Designing a minibinder against PaaJ

A phenylalanine on a surface loop stands out in this site on phenylacetate-CoA oxygenase subunit PaaJ, from the Bacteroidota/Chlorobiota group. Side chains from helices 1, 3 and 4 of the starting design, an 80-residue minibinder, gather around it.

Target sequence: MKPTPATSRDVYTWLEAVKDPEIPVLSLVDLGVITDVVVENTTVDIEMTPTFVGCPALDIMKQEITETLLQRGMTEVRIVVNFRDPWSSDKISEKGRRALKEFGLAPPLPAKVFTDLEVLEHVSCPRCEGTNTTLKNVFGPTLCRSIHYCFDCQESFEQFKPL

Starting binder sequence: SYERQYLVREILPLLKILLHAAKRDGYKKLEKNVKKLIKIFEENEGKDSKEQIEMFKKLYEKNKKVMNKYGFEKFIKMLN

The predicted pose of the binder on its target:
Amino acid sequence: MKPTPATSRDVYTWLEAVKDPEIPVLSLVDLGVITDVVVENTTVDIEMTPTFVGCPALDIMKQEITETLLQRGMTEVRIVVNFRDPWSSDKISEKGRRALKEFGLAPPLPAKVFTDLEVLEHVSCPRCEGTNTTLKNVFGPTLCRSIHYCFDCQESFEQFKPL
Amino acid sequence: SYERQYLVREILPLLKILLHAAKRDGYKKLEKNVKKLIKIFEENEGKDSKEQIEMFKKLYEKNKKVMNKYGFEKFIKMLN
């Protein structure tokens, strides 16, 4: 007895379990790197676009996608990387932005709204949402993060920069 | 390759962030060199990826100690 064939919706749901290697609260679906899913019986074709943090994470993401979908009964997983339509932080879903904030990581500001990096100096605190904050380090644990301090909460926090 | 071309599109935004960091932290040599490179990149958008990578690598070699403190060593390796 064969189960009902998987749909693209099923694959998107399953991929919610696959997390960004550097931001574990954020699924690849919520990150916005999965740009297309086509399912034909037990073969799935996935198109994705890489984020700024690049090449080693991309291979890990591909491996985790493949392993997850094979465990769900897919027999062939084909992943194509699309470089024509680059990822931007605006592709992070609203659910993803809430997850970042709840994790204590300030979500990225829309890069297109501000071209002046002065916006990094007083980022909203993910805990209290106040702007009584200061930039401590422009580059944090990675090039994509900055380190900030909230004077009201008396705690440091990181922001995911818009790159 | 395709991956290299994608990384090149991130160089100009990185330079702008690096300029901000150099200003804040008082690295005047780096600040000056980054300002020059930003101007070149903005005047030549769509320029050959190989040339842009080599110019960034030259910036890195001239300012290696400071840029390593910022974490650029991993990024430079990805450009190779």
């Amino acid at each position: 007895m064969k189960p009902t064939p998987a749909t693209s919706r099923d694959v998107y749901t399953w991929l919610e379990a696959v997390k960004d290697p550097e931001i574990p609260v954020l699924s690849l679906v919520d990150l916005g790197v999965i740009t297309d899913v086509v399912v034909e019986n037990t073969t799935v074709d996935i198109e994705m676009t890489p984020t700024f943090v690049g090449c080693p994470a991309l291979d890990i993401m591909k491996q985790e996608i493949t392993e997850t979908l094979l465990q769900r009964g897919m027999t062939e997983v084909r992943i194509v990387v699309n470089f024509r339509d680059p990822w931007s932080s605006d592709k992070i879903s609203e659910k993803g932005r809430r997850a970042l904030k709840e994790f204590g990581l300030a979500p990225p500001l829309p890069a297109k709204v501000f071209t002046d990096l002065e916006v990094l100096e007083h980022v909203s605190c993910p805990r209290c949402e106040g702007t009584n904050t200061t930039l401590k380090n422009v580059f944090g644990p990675t090039l994509c993060r900055s380190i900030h301090y909230c004077f009201d909460c008396q705690e440091s926090f990181e922001q995911f920069k818009p790159l | 390759s395709y991956e290299r071309q994608y990384l090149v599109r991130e160089i100009l935004p990185l330079l702008k962030i690096l300029l901000h960091a150099a200003k804040r932290d008082g690295y005047k040599k780096l600040e000056k060199n980054v300002k020059k490179l930003i101007k070149i990149f903005e005047e030549n958008e769509g320029k050959d990826s190989k040339e842009q990578i080599e110019m960034f690598k030259k910036l890195y070699e001239k300012n290696k100690k400071v840029m390593n403190k910022y974490g650029f060593e991993k990024f430079i390796k990805m450009l190779n």

That residue is target F139. All structures and shifts in binding described here come from computation, with nothing measured. Each round changes the running best binder, which at first is the starting design.

Round 1. Q: Following Y2->Q/E10->D/Y70->R, how does the binder compare with the running best? A: It is predicted to bind worse, and the changes are dropped. Beforehand, binder Y2 rests on target F83, E10 on target F52 and Y70 on target F139. The variant cannot be placed reliably. Poorer packing against these rings is plausible, but no single change can be blamed.

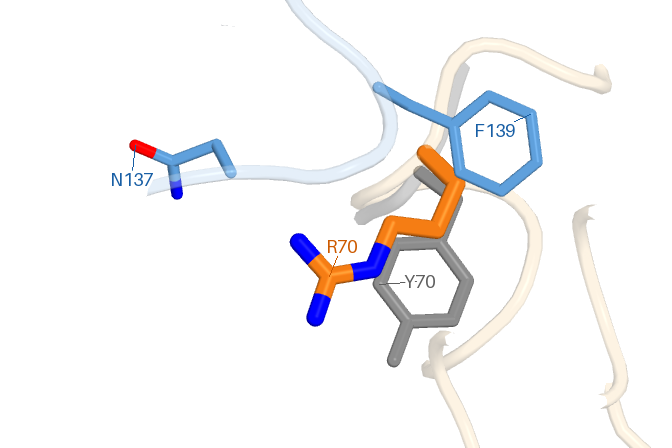
Y70->R near target N137 and F139, with the variant laid onto the earlier pose; close-ups show the old side chain in gray, the new in orange and target residues in blue. The close-ups each come from a single predicted structure, whose polar contacts are dashed; a bond that most other predictions lack is treated as absent in the text.

Round 2. Q: Does Y2->D give better affinity than the running best has? A: No, predicted affinity is about equal, so Y2 stays. Near the start of helix 1, aspartate only grazes target F83, where tyrosine lies against it, while binder E3 gains contact with target V53. The tyrosine ring appears dispensable.

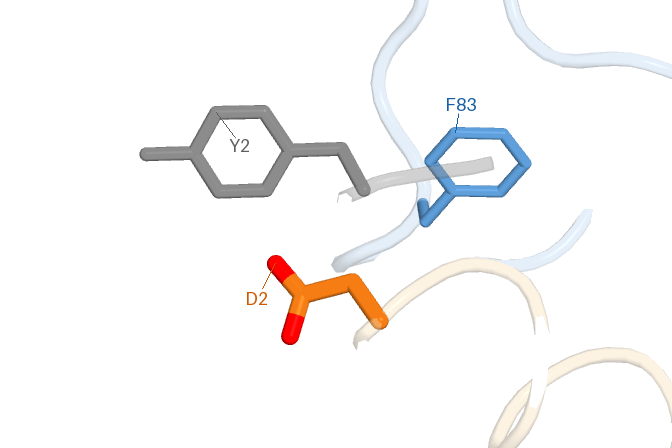
Y2->D beside target F83.

Round 3. Q: Does L14->I make this a better binder? A: Yes, a far better one by prediction, and it becomes the running best. In helix 1, leucine touches target L163; isoleucine keeps that contact and adds target F139. The two side chains are equal in size, so branching closer to the backbone probably suits this hydrophobic patch.

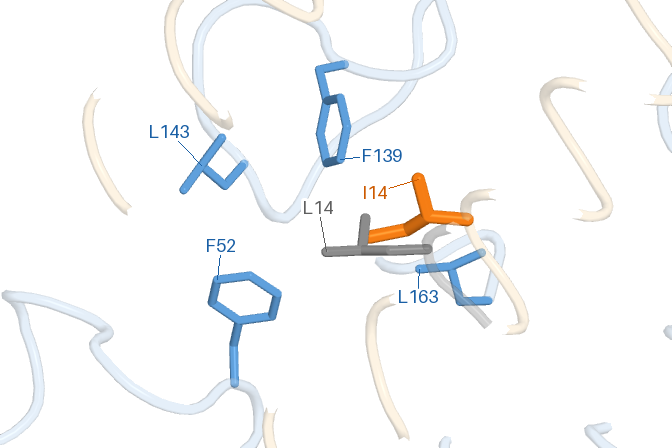
L14->I among target F52, F139, L143 and L163.

Round 4. Q: After F75->I, how does binding compare with the running best? A: It is predicted to be far worse, so F75 stays. From helix 4, this ring nestles against target F52, F139 and L143. The variant has no trustworthy placement, but a smaller, branched side chain may be unable to span that cluster.

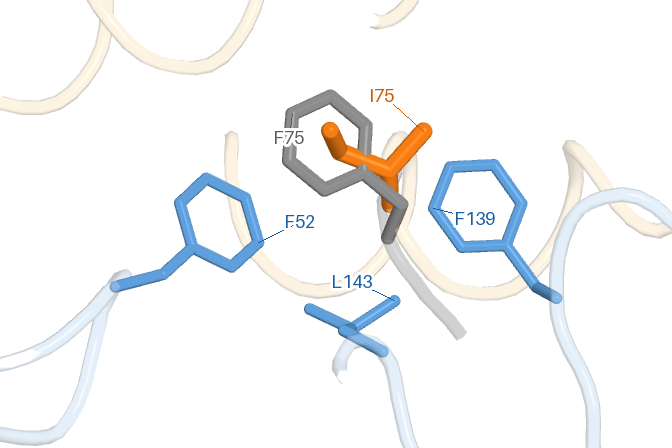
F75->I with target F52, F139 and L143.

Round 5. Q: Does I14->F improve affinity for the target? A: No, computed affinity is far poorer, and I14 is kept. Isoleucine fits against target F139 and L163, whereas the phenylalanine variant finds no dependable binding position. Both residues are hydrophobic, which suggests that the ring's bulk or shape is the trouble.

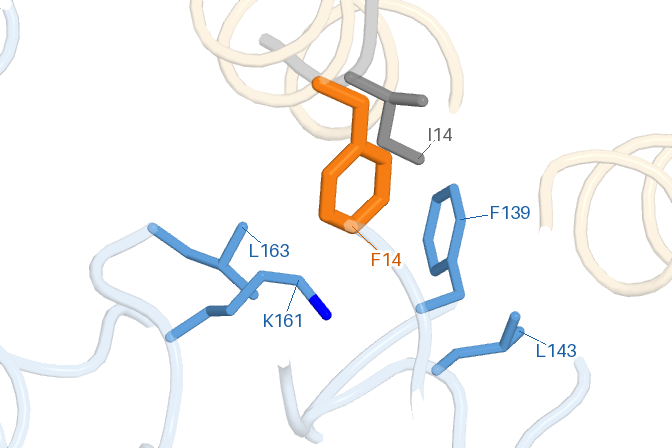
I14->F near target F139, L143, K161 and L163.

Round 6. Q: Does E3->M make the binder better? A: No, it is predicted to be worse, and E3 remains. This helix 1 glutamate leans on target F83, while methionine finds no lasting partner. New contacts from binder L7 to target V53 and binder I17 to target F114 apparently do not compensate.

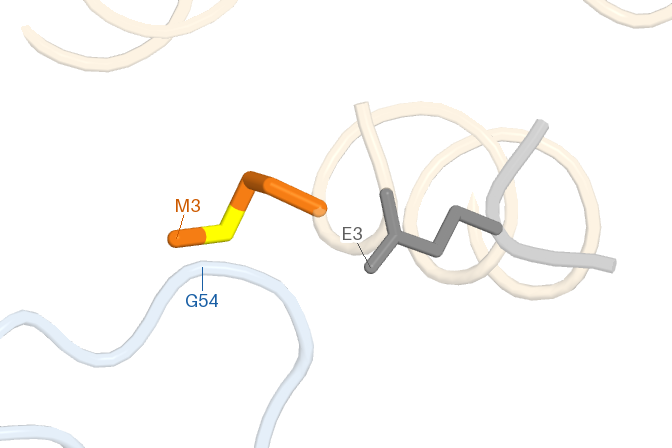
E3->M near target G54, with the old binder laid onto the new pose.

Round 7. Q: Following P13->W/K74->L/F75->I, how does the binder fare against the running best? A: Its modelled binding is far worse, and none of the changes is kept. In helix 1, proline touches target L163; tryptophan adds target L143, K161 and P162, with a hydrogen bond to the P162 backbone. In helix 4, leucine loses lysine's hydrogen bond to the target P141 backbone, and I75 retains only target L143. Since F75->I is very costly alone, it may explain the result.

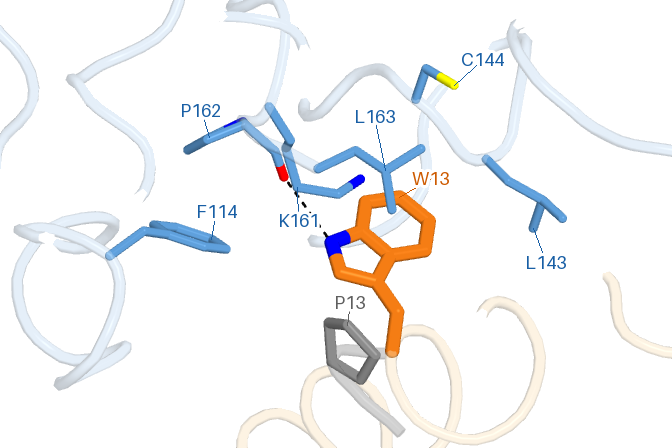
P13->W among target F114, L143, C144, K161, P162 and L163.

Round 8. Q: Does P13->I give better affinity than the running best? A: Yes, predicted affinity is better, and the change carries forward. Both residues touch target L163. Elsewhere, binder E10 gains a salt bridge to target K161, and binder I14 loses contact with target L163. Proline lacks the backbone hydrogen that a helix uses for bonding, so replacing it may steady helix 1.

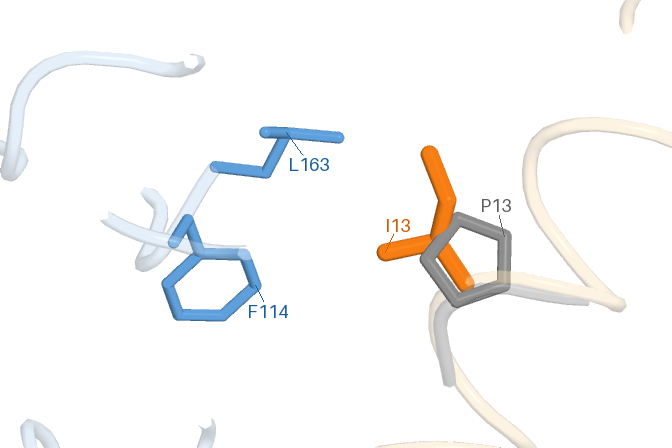
P13->I beside target F114 and L163.

Round 9. Q: Does Y70->K make this a better binder? A: No, a far worse one in the prediction, so Y70 stays. This helix 3 tyrosine lies against target V138 and forms backbone-to-backbone hydrogen bonds with target V138 and F139. Lysine holds no steady contact, and the binder shifts on the target. The ring may help position the backbone for those bonds.

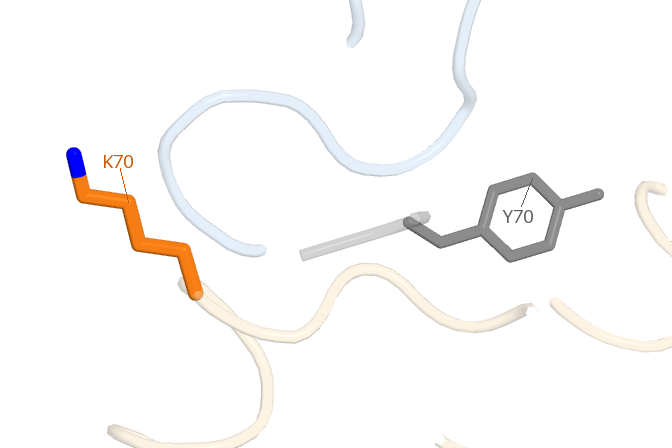
Y70->K, with the old binder laid onto the new pose and no target residue near enough to draw.

Round 10. Q: With K69->R, how does binding compare? A: It is predicted to be comparable, and K69 remains. Either residue hydrogen-bonds to target N137 through its own backbone in helix 3, which probably explains why exchanging positive side chains matters little.

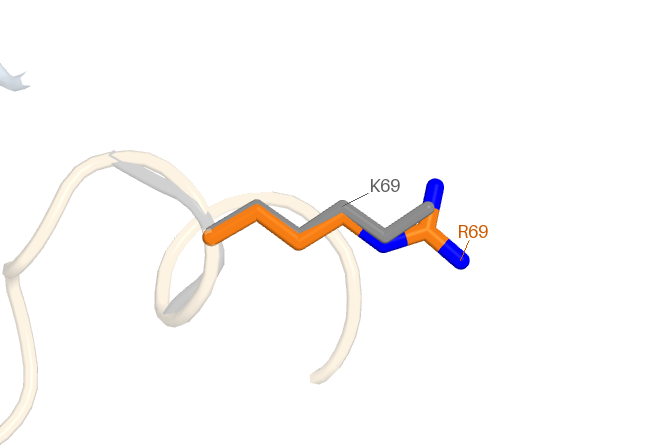
K69->R, with no target residue close enough to show.

Round 11. Q: Does R9->I raise affinity above that of the running best? A: No, expected affinity is far poorer, and R9 stays. In helix 1, arginine rests on target P86, while isoleucine has no stable partner. Binder E10 also trades its salt bridge with target K161 for a hydrogen bond to the target V53 backbone. These differences do not readily explain so large a drop.

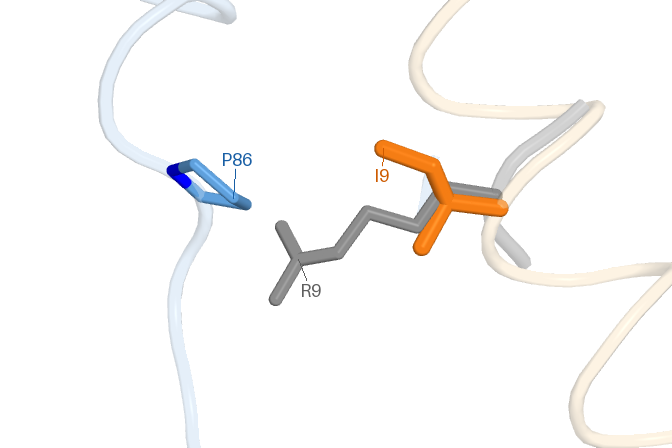
R9->I beside target P86.

Round 12. Q: Does F72->E produce a better binder? A: No, it is computed to be far worse, so F72 is retained. The helix 4 ring covers target V138 and F139, but glutamate keeps only F139, and binder K74 loses its bond to the target P141 backbone. Placing a charge against this nonpolar surface is probably costly.

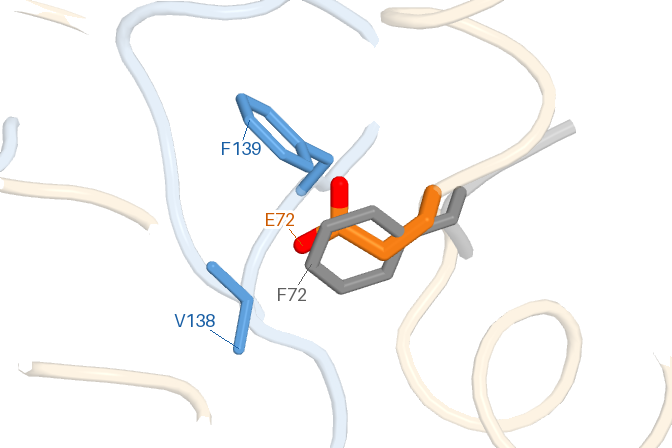
F72->E with target V138 and F139.

Round 13. Q: Following Y2->F, how does the binder compare with the running best? A: It is predicted to bind comparably, and Y2 stays. Both rings contact target F83 and R84, so the hydroxyl seems unimportant. The salt bridge from binder E10 to target K161 disappears at no evident cost.

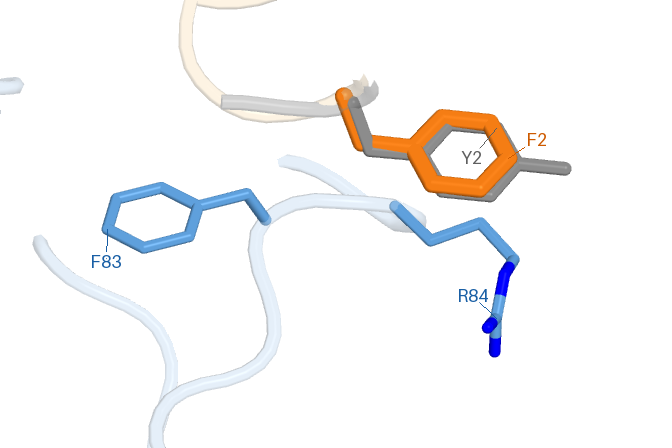
Y2->F beside target F83 and R84.

Round 14. Q: Does Y2->D/L7->V/F72->I give better affinity? A: No, predicted affinity is far poorer, and the set is discarded. Binder D2 merely brushes target F83 and R84, V7 in helix 1 loses leucine's contact with target V53, and I72 keeps target F139 but loses V138. The binder also shifts. Reduced hydrophobic packing may be responsible, though the changes' effects cannot be separated.

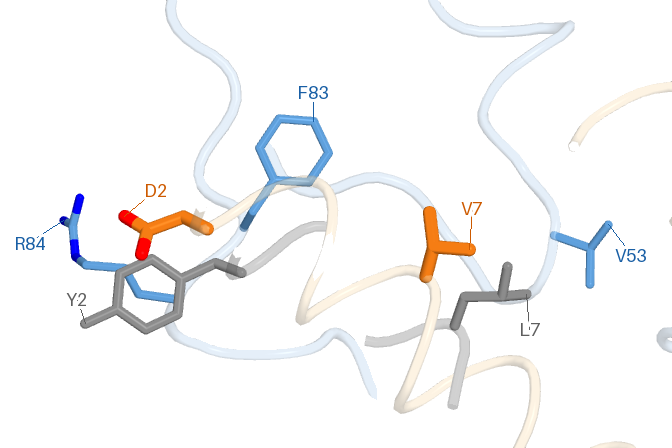
Y2->D/L7->V near target V53, F83 and R84.

Round 15. Q: Does Y2->D/Y6->R/A21->L make this a better binder? A: Yes, it is predicted to, and all three helix 1 changes carry forward. Binder D2 gives up target F83 but forms a salt bridge with target R84. Like tyrosine, R6 bonds to the target P50 backbone and touches target V53 and F83; it loses target P86 but adds packing against P50 and a hydrogen bond to target T49. Binder L21 reaches target L135, where alanine has no steady contact. Any of these could contribute to the gain.

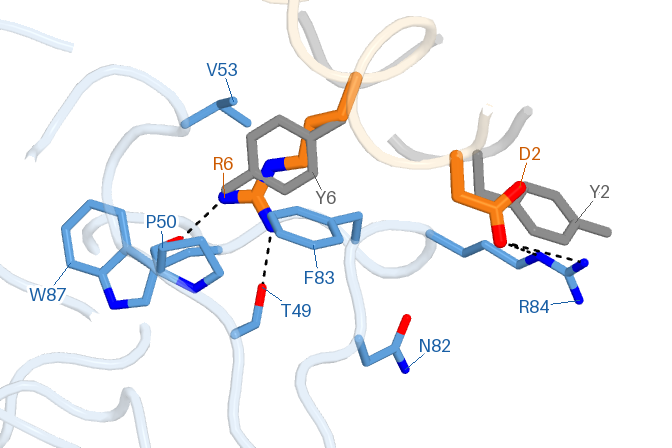
Y6->R/Y2->D among target T49, P50, V53, N82, F83, R84 and W87.

Round 16. Q: After E10->K, how does binding compare with the running best? A: It is predicted to be far worse, so E10 stays. Glutamate lies against target F52 and V53 and hydrogen-bonds to the V53 backbone, while lysine touches target L163 instead. Binder D2 and R6 lose contacts too. Lysine's charged tip cannot accept a hydrogen bond, which may loosen this end of helix 1.

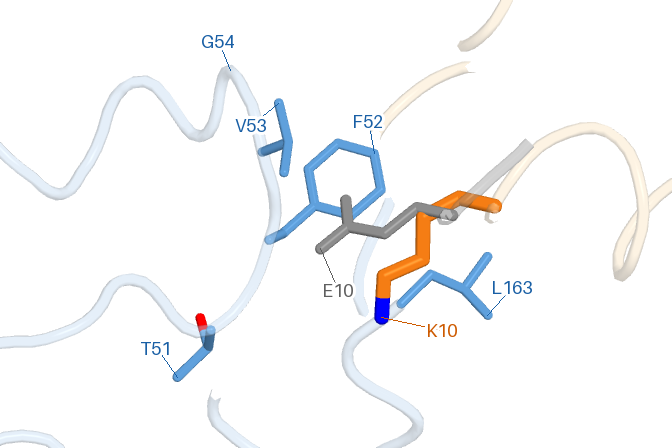
E10->K near target T51, F52, V53, G54 and L163.

The best design overall comes from round 15. It carries Y2->D/Y6->R/P13->I/L14->I/A21->L and is predicted to bind far better than the start, with a confidently modelled interface.

Final binder sequence: SDERQRLVREILIILKILLHLAKRDGYKKLEKNVKKLIKIFEENEGKDSKEQIEMFKKLYEKNKKVMNKYGFEKFIKMLN

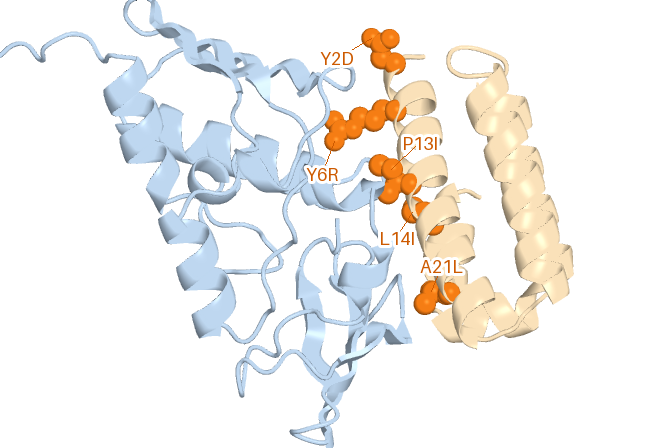
The whole final complex, with the target pale blue, the binder pale orange and side chains that differ from the start as orange spheres.

The predictions favor a binder that fits closely around target F52, F139, L143 and L163. That means isoleucine at binder positions 13 and 14, phenylalanine at 72 and 75, and tyrosine at 70, where the two backbones pair. Along helix 1 they favor glutamate at 3 and 10 and arginine at 9, with D2, R6 and L21 supported as a group. Binder H20 and R24 also make polar contacts with target E121, though their importance is untested.

Binder position 2 tolerates aspartate or phenylalanine, and 69 tolerates arginine. The predictions argue against a bulky ring at 14, a smaller branched residue at 75, a charge at 70 or 72, a reversed charge at 10, and the hydrophobic replacements tried at 3 and 9.